The target is an SCP2 domain-containing protein from Thermoprotei, possibly a single domain of a longer chain.

Target sequence: MSTFIFPSPEWAKKFCEALNNSKEYGEAGRVWVWPILFITTDLPENLRNLYPSDKPGFILDLYNGECRESRFFEDSSKADAPFVIIARFRDWVDVIQGRESPLSAFLKRKLVLVKGDMSAILRYVNAAIEMVKTAQSVGGV

Starting design, a 64-residue minibinder: QSADKEEQIKFAKEIQETLEDLLREMAASSSSSSSSDSDFNAKSAKFLKEFLKEAKKILKEASQ

A model of the two together, with the target as the first chain:
Amino acid sequence: MSTFIFPSPEWAKKFCEALNNSKEYGEAGRVWVWPILFITTDLPENLRNLYPSDKPGFILDLYNGECRESRFFEDSSKADAPFVIIARFRDWVDVIQGRESPLSAFLKRKLVLVKGDMSAILRYVNAAIEMVKTAQSVGGV
Amino acid sequence: QSADKEEQIKFAKEIQETLEDLLREMAASSSSSSSSDSDFNAKSAKFLKEFLKEAKKILKEASQ
């Protein structure tokens, strides 16, 4: 069915759409109104050929339980958002496939919040959990 | 590699303090909340307590 791969413009668009179709995220993400930039590094060779920067990223325009837009950057140095999270490709895949919880990954510094306030993320922990569950439903990893 | 471990410990301490404050705040607000808000706070508190436990485990192992 799905032939897109993480990370890609198609994957980010599907993730944004899936968030909008999730009742659970719609409830958990209320009052969260900040876009988040997700950056992937240390790509495997086949993806590195696609993204020579080795740091593609995408922004989700999250607002009050909705995802209003996805924007993809083959080179994340051209992107910015009030919250920025970086992880290696392998670490993103572990979280997306459910092998590591997002909170455990933050604690182990596998996911690193490089811009924004971690206490804001923790206050809305249910939204983070539902986002990961939604990402698991997208596939492509 | 040891620098990554020191940064993990520092982060775990910050997380422990933040989580303890948040859980205290949530417990206080639940006494005045509606039942639907109370369910939301209980679910959030469960995840945060699990996260707090993990942070404390990291800090305990580092003190050995």

The site is largely helical, with hydrophobic L103, F106, L107, M118, L122 and V125 bordered by polar S104, R109, R123 and N126. The binder meets it with helices 1 and 2. All structures and outcomes here are computed predictions, not experimental measurements. Changes always refer to the binder, and each candidate is compared with the current lead, initially the starting design.

E7K/F40R is predicted to weaken binding. E7 on helix 1 forms a salt bridge with the target's R109, and F40 on helix 2 rests on A28 and N126. The candidate has no reliable placement. Lysine may repel R109, but its effect cannot be separated from the arginine's.

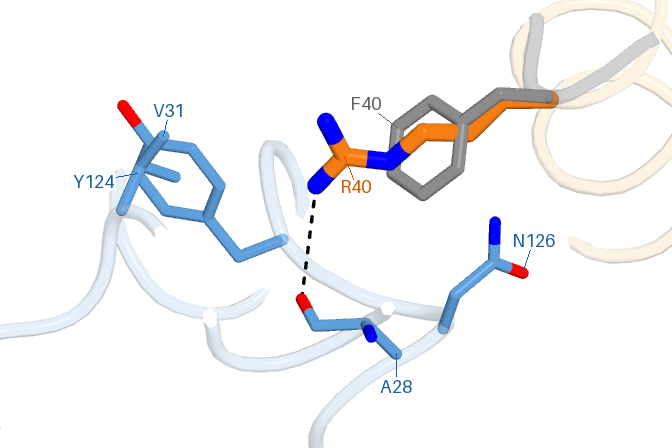
F40R near A28, V31, Y124 and N126, with the old side chain gray, the new one orange and target residues blue. Here and below, any dashes link polar atoms that lie close in one sampled model; the text follows the consensus of the predictions, so the two can differ.

F11L/E54V is predicted to be deleterious. F11 on helix 1 covers the target's F106, L107, R109 and M118, while E54 on helix 2 hydrogen-bonds to S104. Losing the ring or the polar group could explain why no clear binding mode emerges.

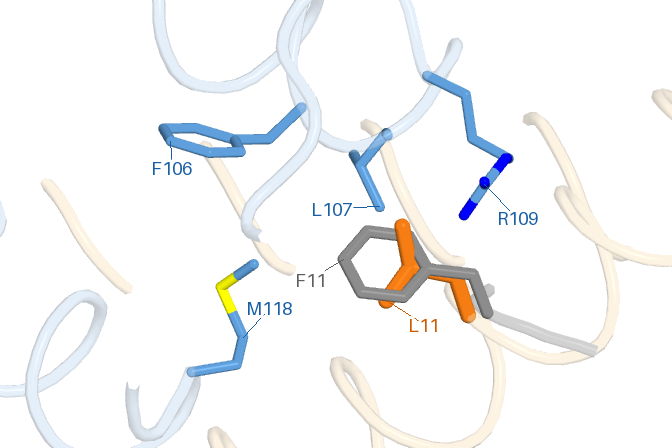
F11L with the target's F106, L107, R109 and M118.

I15V/E54D is predicted to be neutral. On helix 1, valine keeps isoleucine's contact with the target's L107. The shorter aspartate loses S104 and only grazes L107, suggesting that the hydrogen bond is dispensable. The current lead stays.

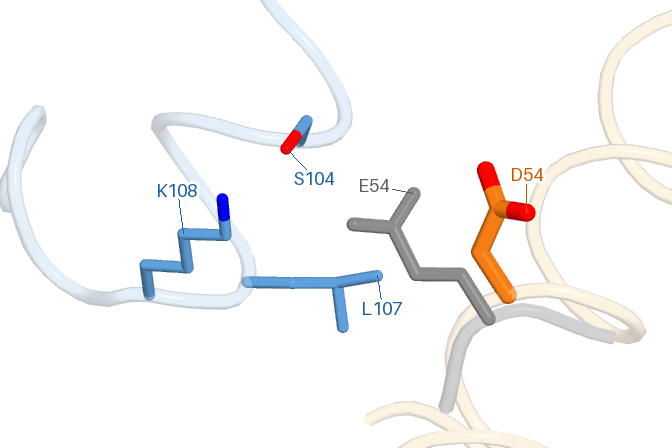
E54D beside the target's S104, L107 and K108.

With T18V/A55F, the modelled interaction gets weaker. T18 on helix 1 lies against the target's S119 and L122, and A55 on helix 2 against L107. The new complex is uncertain, though phenylalanine may be too bulky for alanine's place.

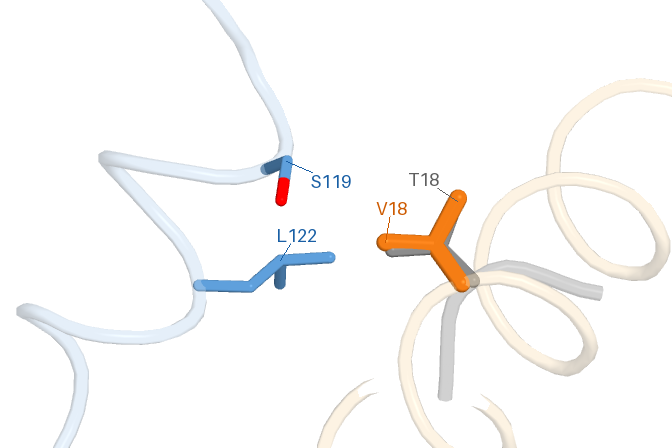
T18V facing the target's S119 and L122.

E7L/L22F is predicted to weaken binding. Leucine cannot pair with the target's R109 as E7 does, and a rigid ring replaces L22, which fits against L122 and R123 from helix 1. Either could be why the binder finds no definite position.

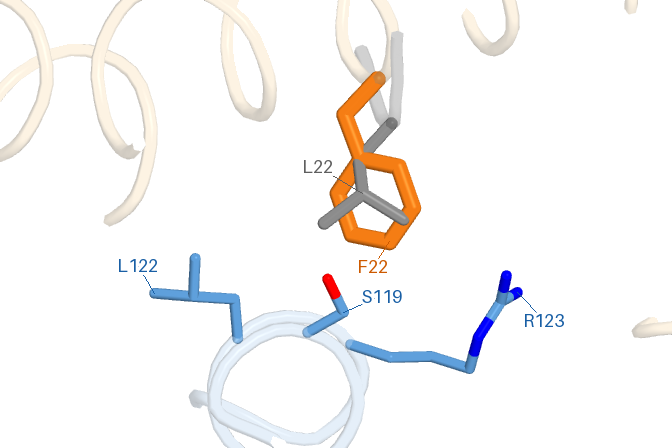
L22F near the target's S119, L122 and R123.

For A12L/S44T, the predicted effect is deleterious. A12 on helix 1 just brushes the target's L107, and S44 on helix 2 hydrogen-bonds to N126. Both side chains grow, so crowding is possible, but there is no dependable structure to check.

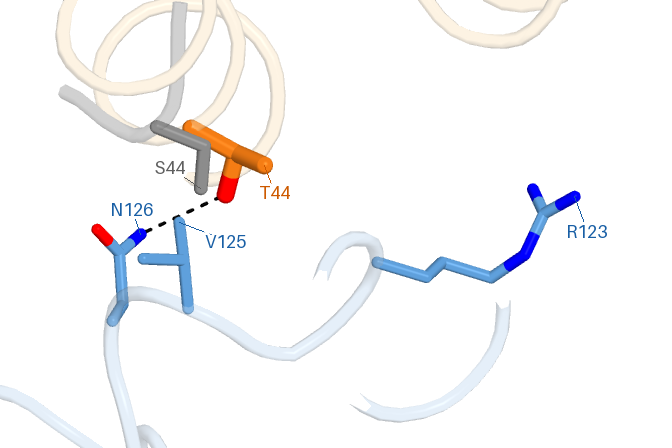
S44T alongside the target's R123, V125 and N126.

F40G/L48Y leaves predicted binding about the same and is not kept. Glycine gives up the ring's packing on the target's A28 and N126. Also on helix 2, tyrosine retains leucine's contacts with L122 and V125 and adds hydrogen bonding to the backbone of L122 and R123. Gain and loss may cancel.

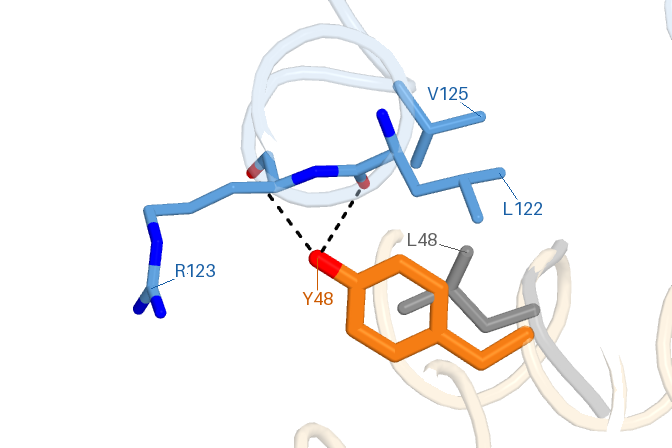
L48Y with the target's L122, R123 and V125.

F51M/A55M makes the modelled interaction weaker. F51 on helix 2 sits among the target's L103, L107 and L122, a turn from A55. Docking becomes uncertain, perhaps because methionine fills this hydrophobic patch less well than the ring, or is too long at 55.

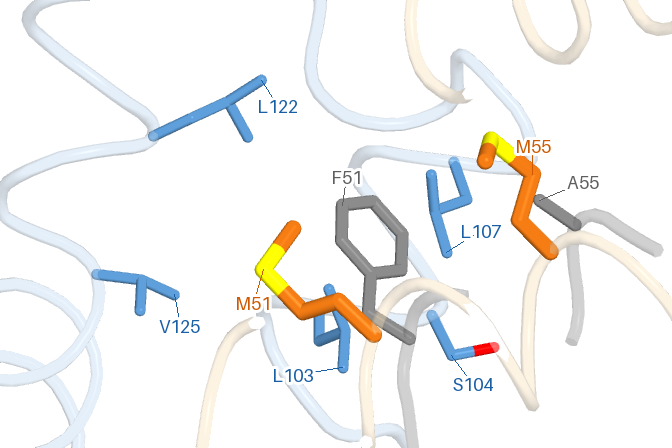
F51M/A55M amid the target's L103, S104, L107, L122 and V125.

L19V/A55V is predicted to strengthen binding and becomes the current lead. On helix 1, V19 largely withdraws from the target's L122, while V55 keeps alanine's contact with L107 using a larger hydrophobic surface. The binder's E14 now reaches M118, and I15 reaches F106. The pair may let the helices seat better.

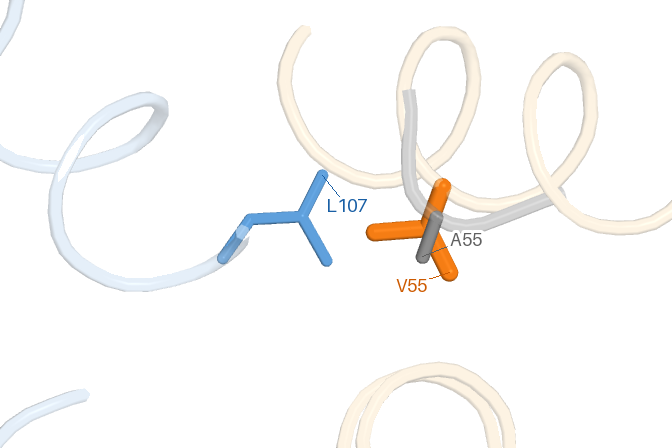
A55V next to the target's L107.

L22T/D37R is predicted to weaken binding sharply. Threonine keeps the target's R123 but loses L122, and reversing the charge at 37 on helix 2 breaks a salt bridge with R30 without finding a steady partner. V19 regains L122, but F11 loses F106 and M118, and E14 loses M118, suggesting that helix 1 shifts.

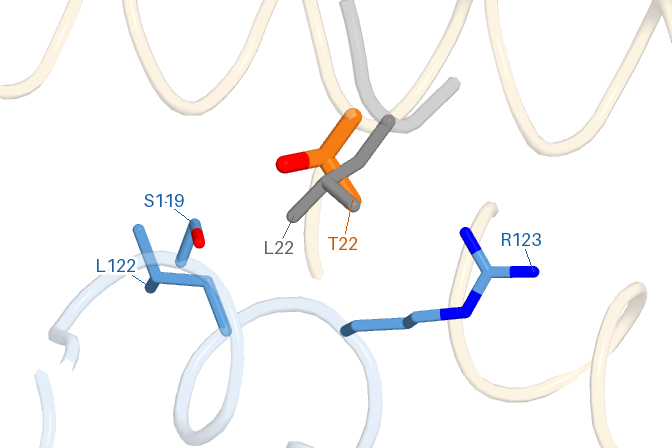
L22T by the target's S119, L122 and R123.

With Q8E/E54V, the modelled interaction gets much weaker, and no convincing complex forms. In the current lead, Q8 on helix 1 hydrogen-bonds to the backbone of the target's L107, and glutamate lacks its amide donor. Valine at 54 also removes the polar group facing S104.

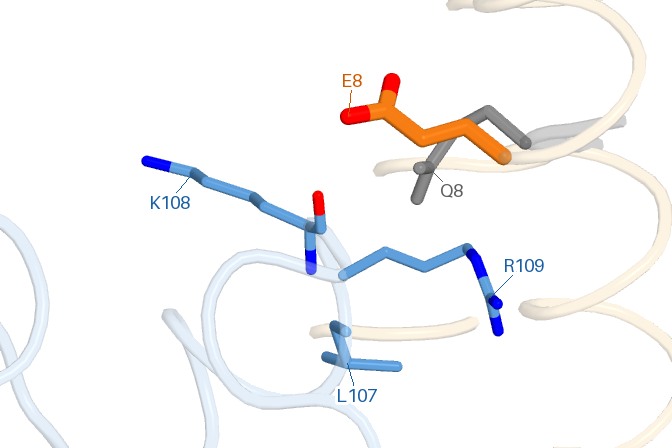
Q8E near the target's L107, K108 and R109.

I15V/L22M is predicted to be strongly deleterious, leaving the binder's position unresolved. I15 packs against the target's F106 and L107, and L22 against L122 and R123. I15V was tolerated earlier, which casts suspicion on methionine, although the background has since changed.

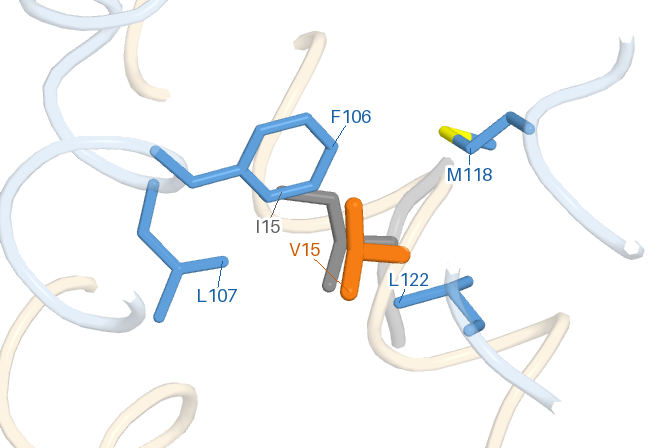
I15V with the target's F106, L107, M118 and L122.

Q8M/F11V greatly weakens predicted binding. Methionine cannot reproduce Q8's hydrogen bond to the target's L107 backbone, and valine is probably too short to span F106, L107, R109 and M118 as F11 does. No trustworthy arrangement remains to distinguish these effects.

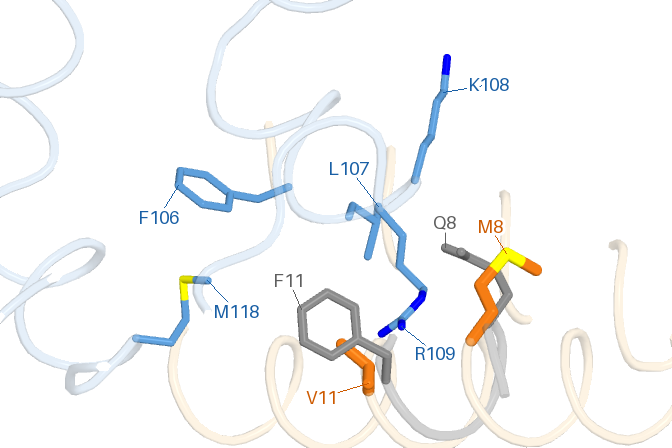
Q8M/F11V opposite the target's F106, L107, K108, R109 and M118.

For F51W/E54F, the modelled interaction is far weaker. Tryptophan enlarges the ring that meets the target's L103, L107 and L122, and phenylalanine replaces the hydrogen-bonding partner of S104. Adjacent bulky rings may overfill the space, though the placement is too uncertain to tell.

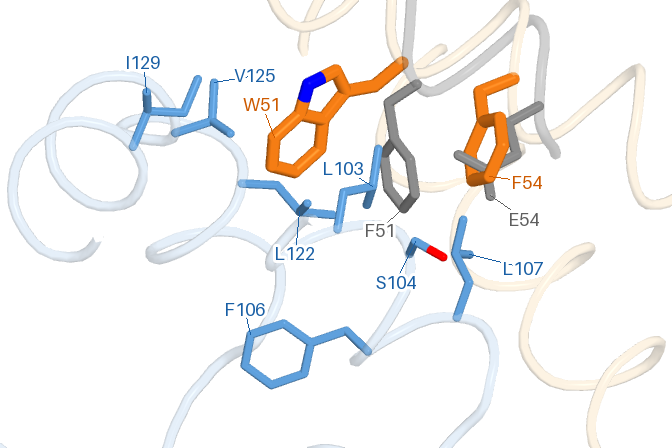
F51W/E54F near the target's L103, S104, F106, L107 and L122.

I15M/F47H is predicted to be beneficial and is carried forward. The longer, flexible methionine trades the target's F106 and L107 for M118 and L122. On helix 2, histidine keeps phenylalanine's contacts with V125 and I129 but loses N126. Meanwhile F40 packs on N126, V19 gains L122 and E14 loses M118. Either change could drive the gain.

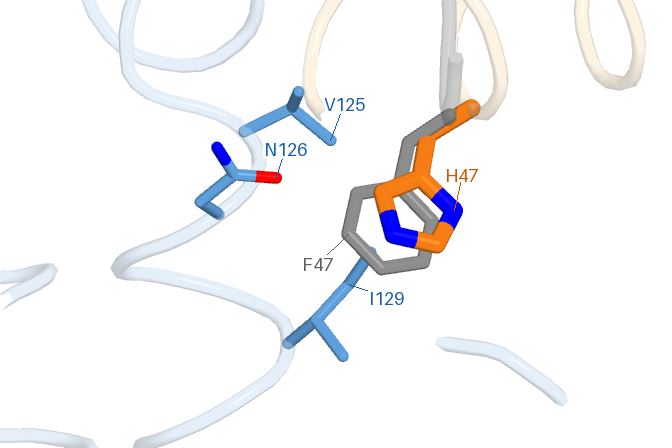
F47H against the target's V125, N126 and I129.

H47P/E54N is predicted to be neutral, so the current lead stands. Proline still meets the target's V125 and I129, while asparagine loses S104 and scarcely reaches L107. New links from E7 to R109, Q8 to L107 and K43 to N126 may offset this and the loss of M15's contact with L122 and F40's with N126.

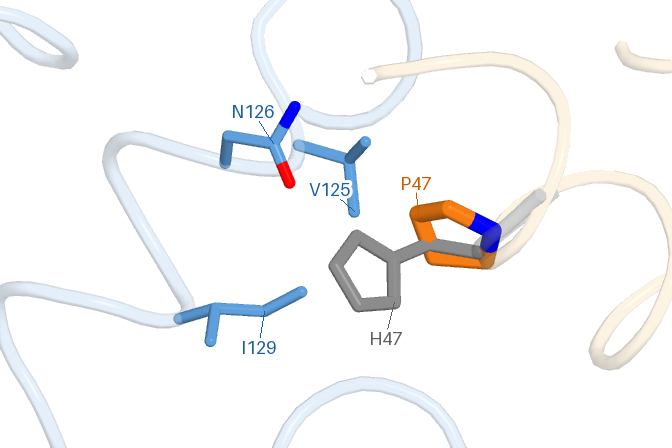
H47P against the target's V125, N126 and I129.

With F11H/S44A, the modelled interaction gets stronger, and both changes are kept. Histidine loses the target's M118 but still packs on L107 and R109, and its polar ring hydrogen-bonds to the F106 backbone. Alanine bonds to N126 through its own backbone, so serine's hydroxyl appears unnecessary. D4 gains a salt bridge and a backbone hydrogen bond with R109, and Q8 bonds to the L107 backbone, while M15 loses L122.

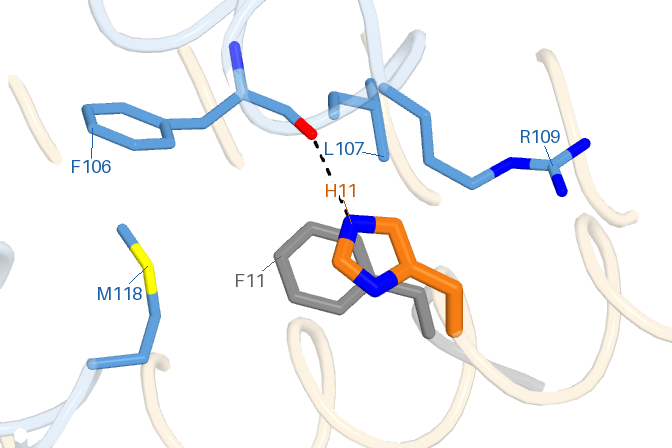
F11H with the target's F106, L107, R109 and M118.

The best design carries F11H/I15M/L19V/S44A/F47H/A55V. It has a confidently modelled interface and is predicted to bind far more strongly than the starting design.

Final sequence: QSADKEEQIKHAKEMQETVEDLLREMAASSSSSSSSDSDFNAKAAKHLKEFLKEVKKILKEASQ

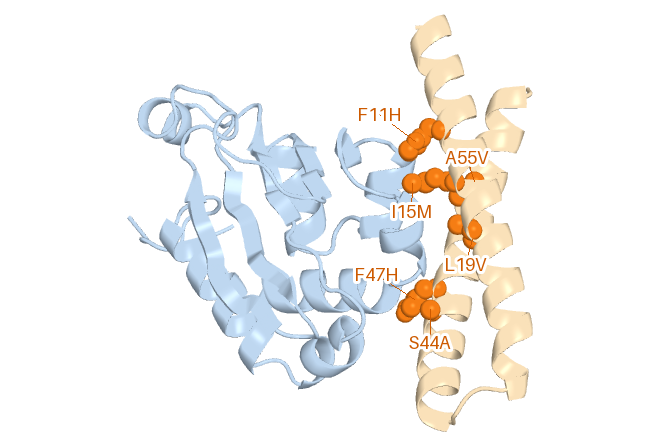
The final complex, with the target pale blue, the binder pale orange and side chains that differ from the start as orange spheres.

The predictions favor hydrophobic cover for the target's L103, F106, L107, M118, L122 and V125, supplied by the binder's M15, V19, L22, L48, F51, V55 and I58. Size appears to matter: they favor keeping leucine at 22 and phenylalanine at 51, with a compact residue at 55. Position 48 also accommodates tyrosine, and 47 can meet V125 and I129 without a phenyl ring.

Around this core, the predictions favor acidic D4 and E25 opposite the target's R109 and R123, an amide at 8 and a polar ring at 11 for the backbone of L107 and F106, and a small residue at 44 beside N126. Position 54 tolerates glutamate, aspartate or asparagine.

The features to avoid appear to be aliphatic residues at 11, hydrophobic ones at 54, long or bulky ones at 55, and positive charge facing R109 or R30. Because all changes come in pairs, these single-position preferences remain inferences.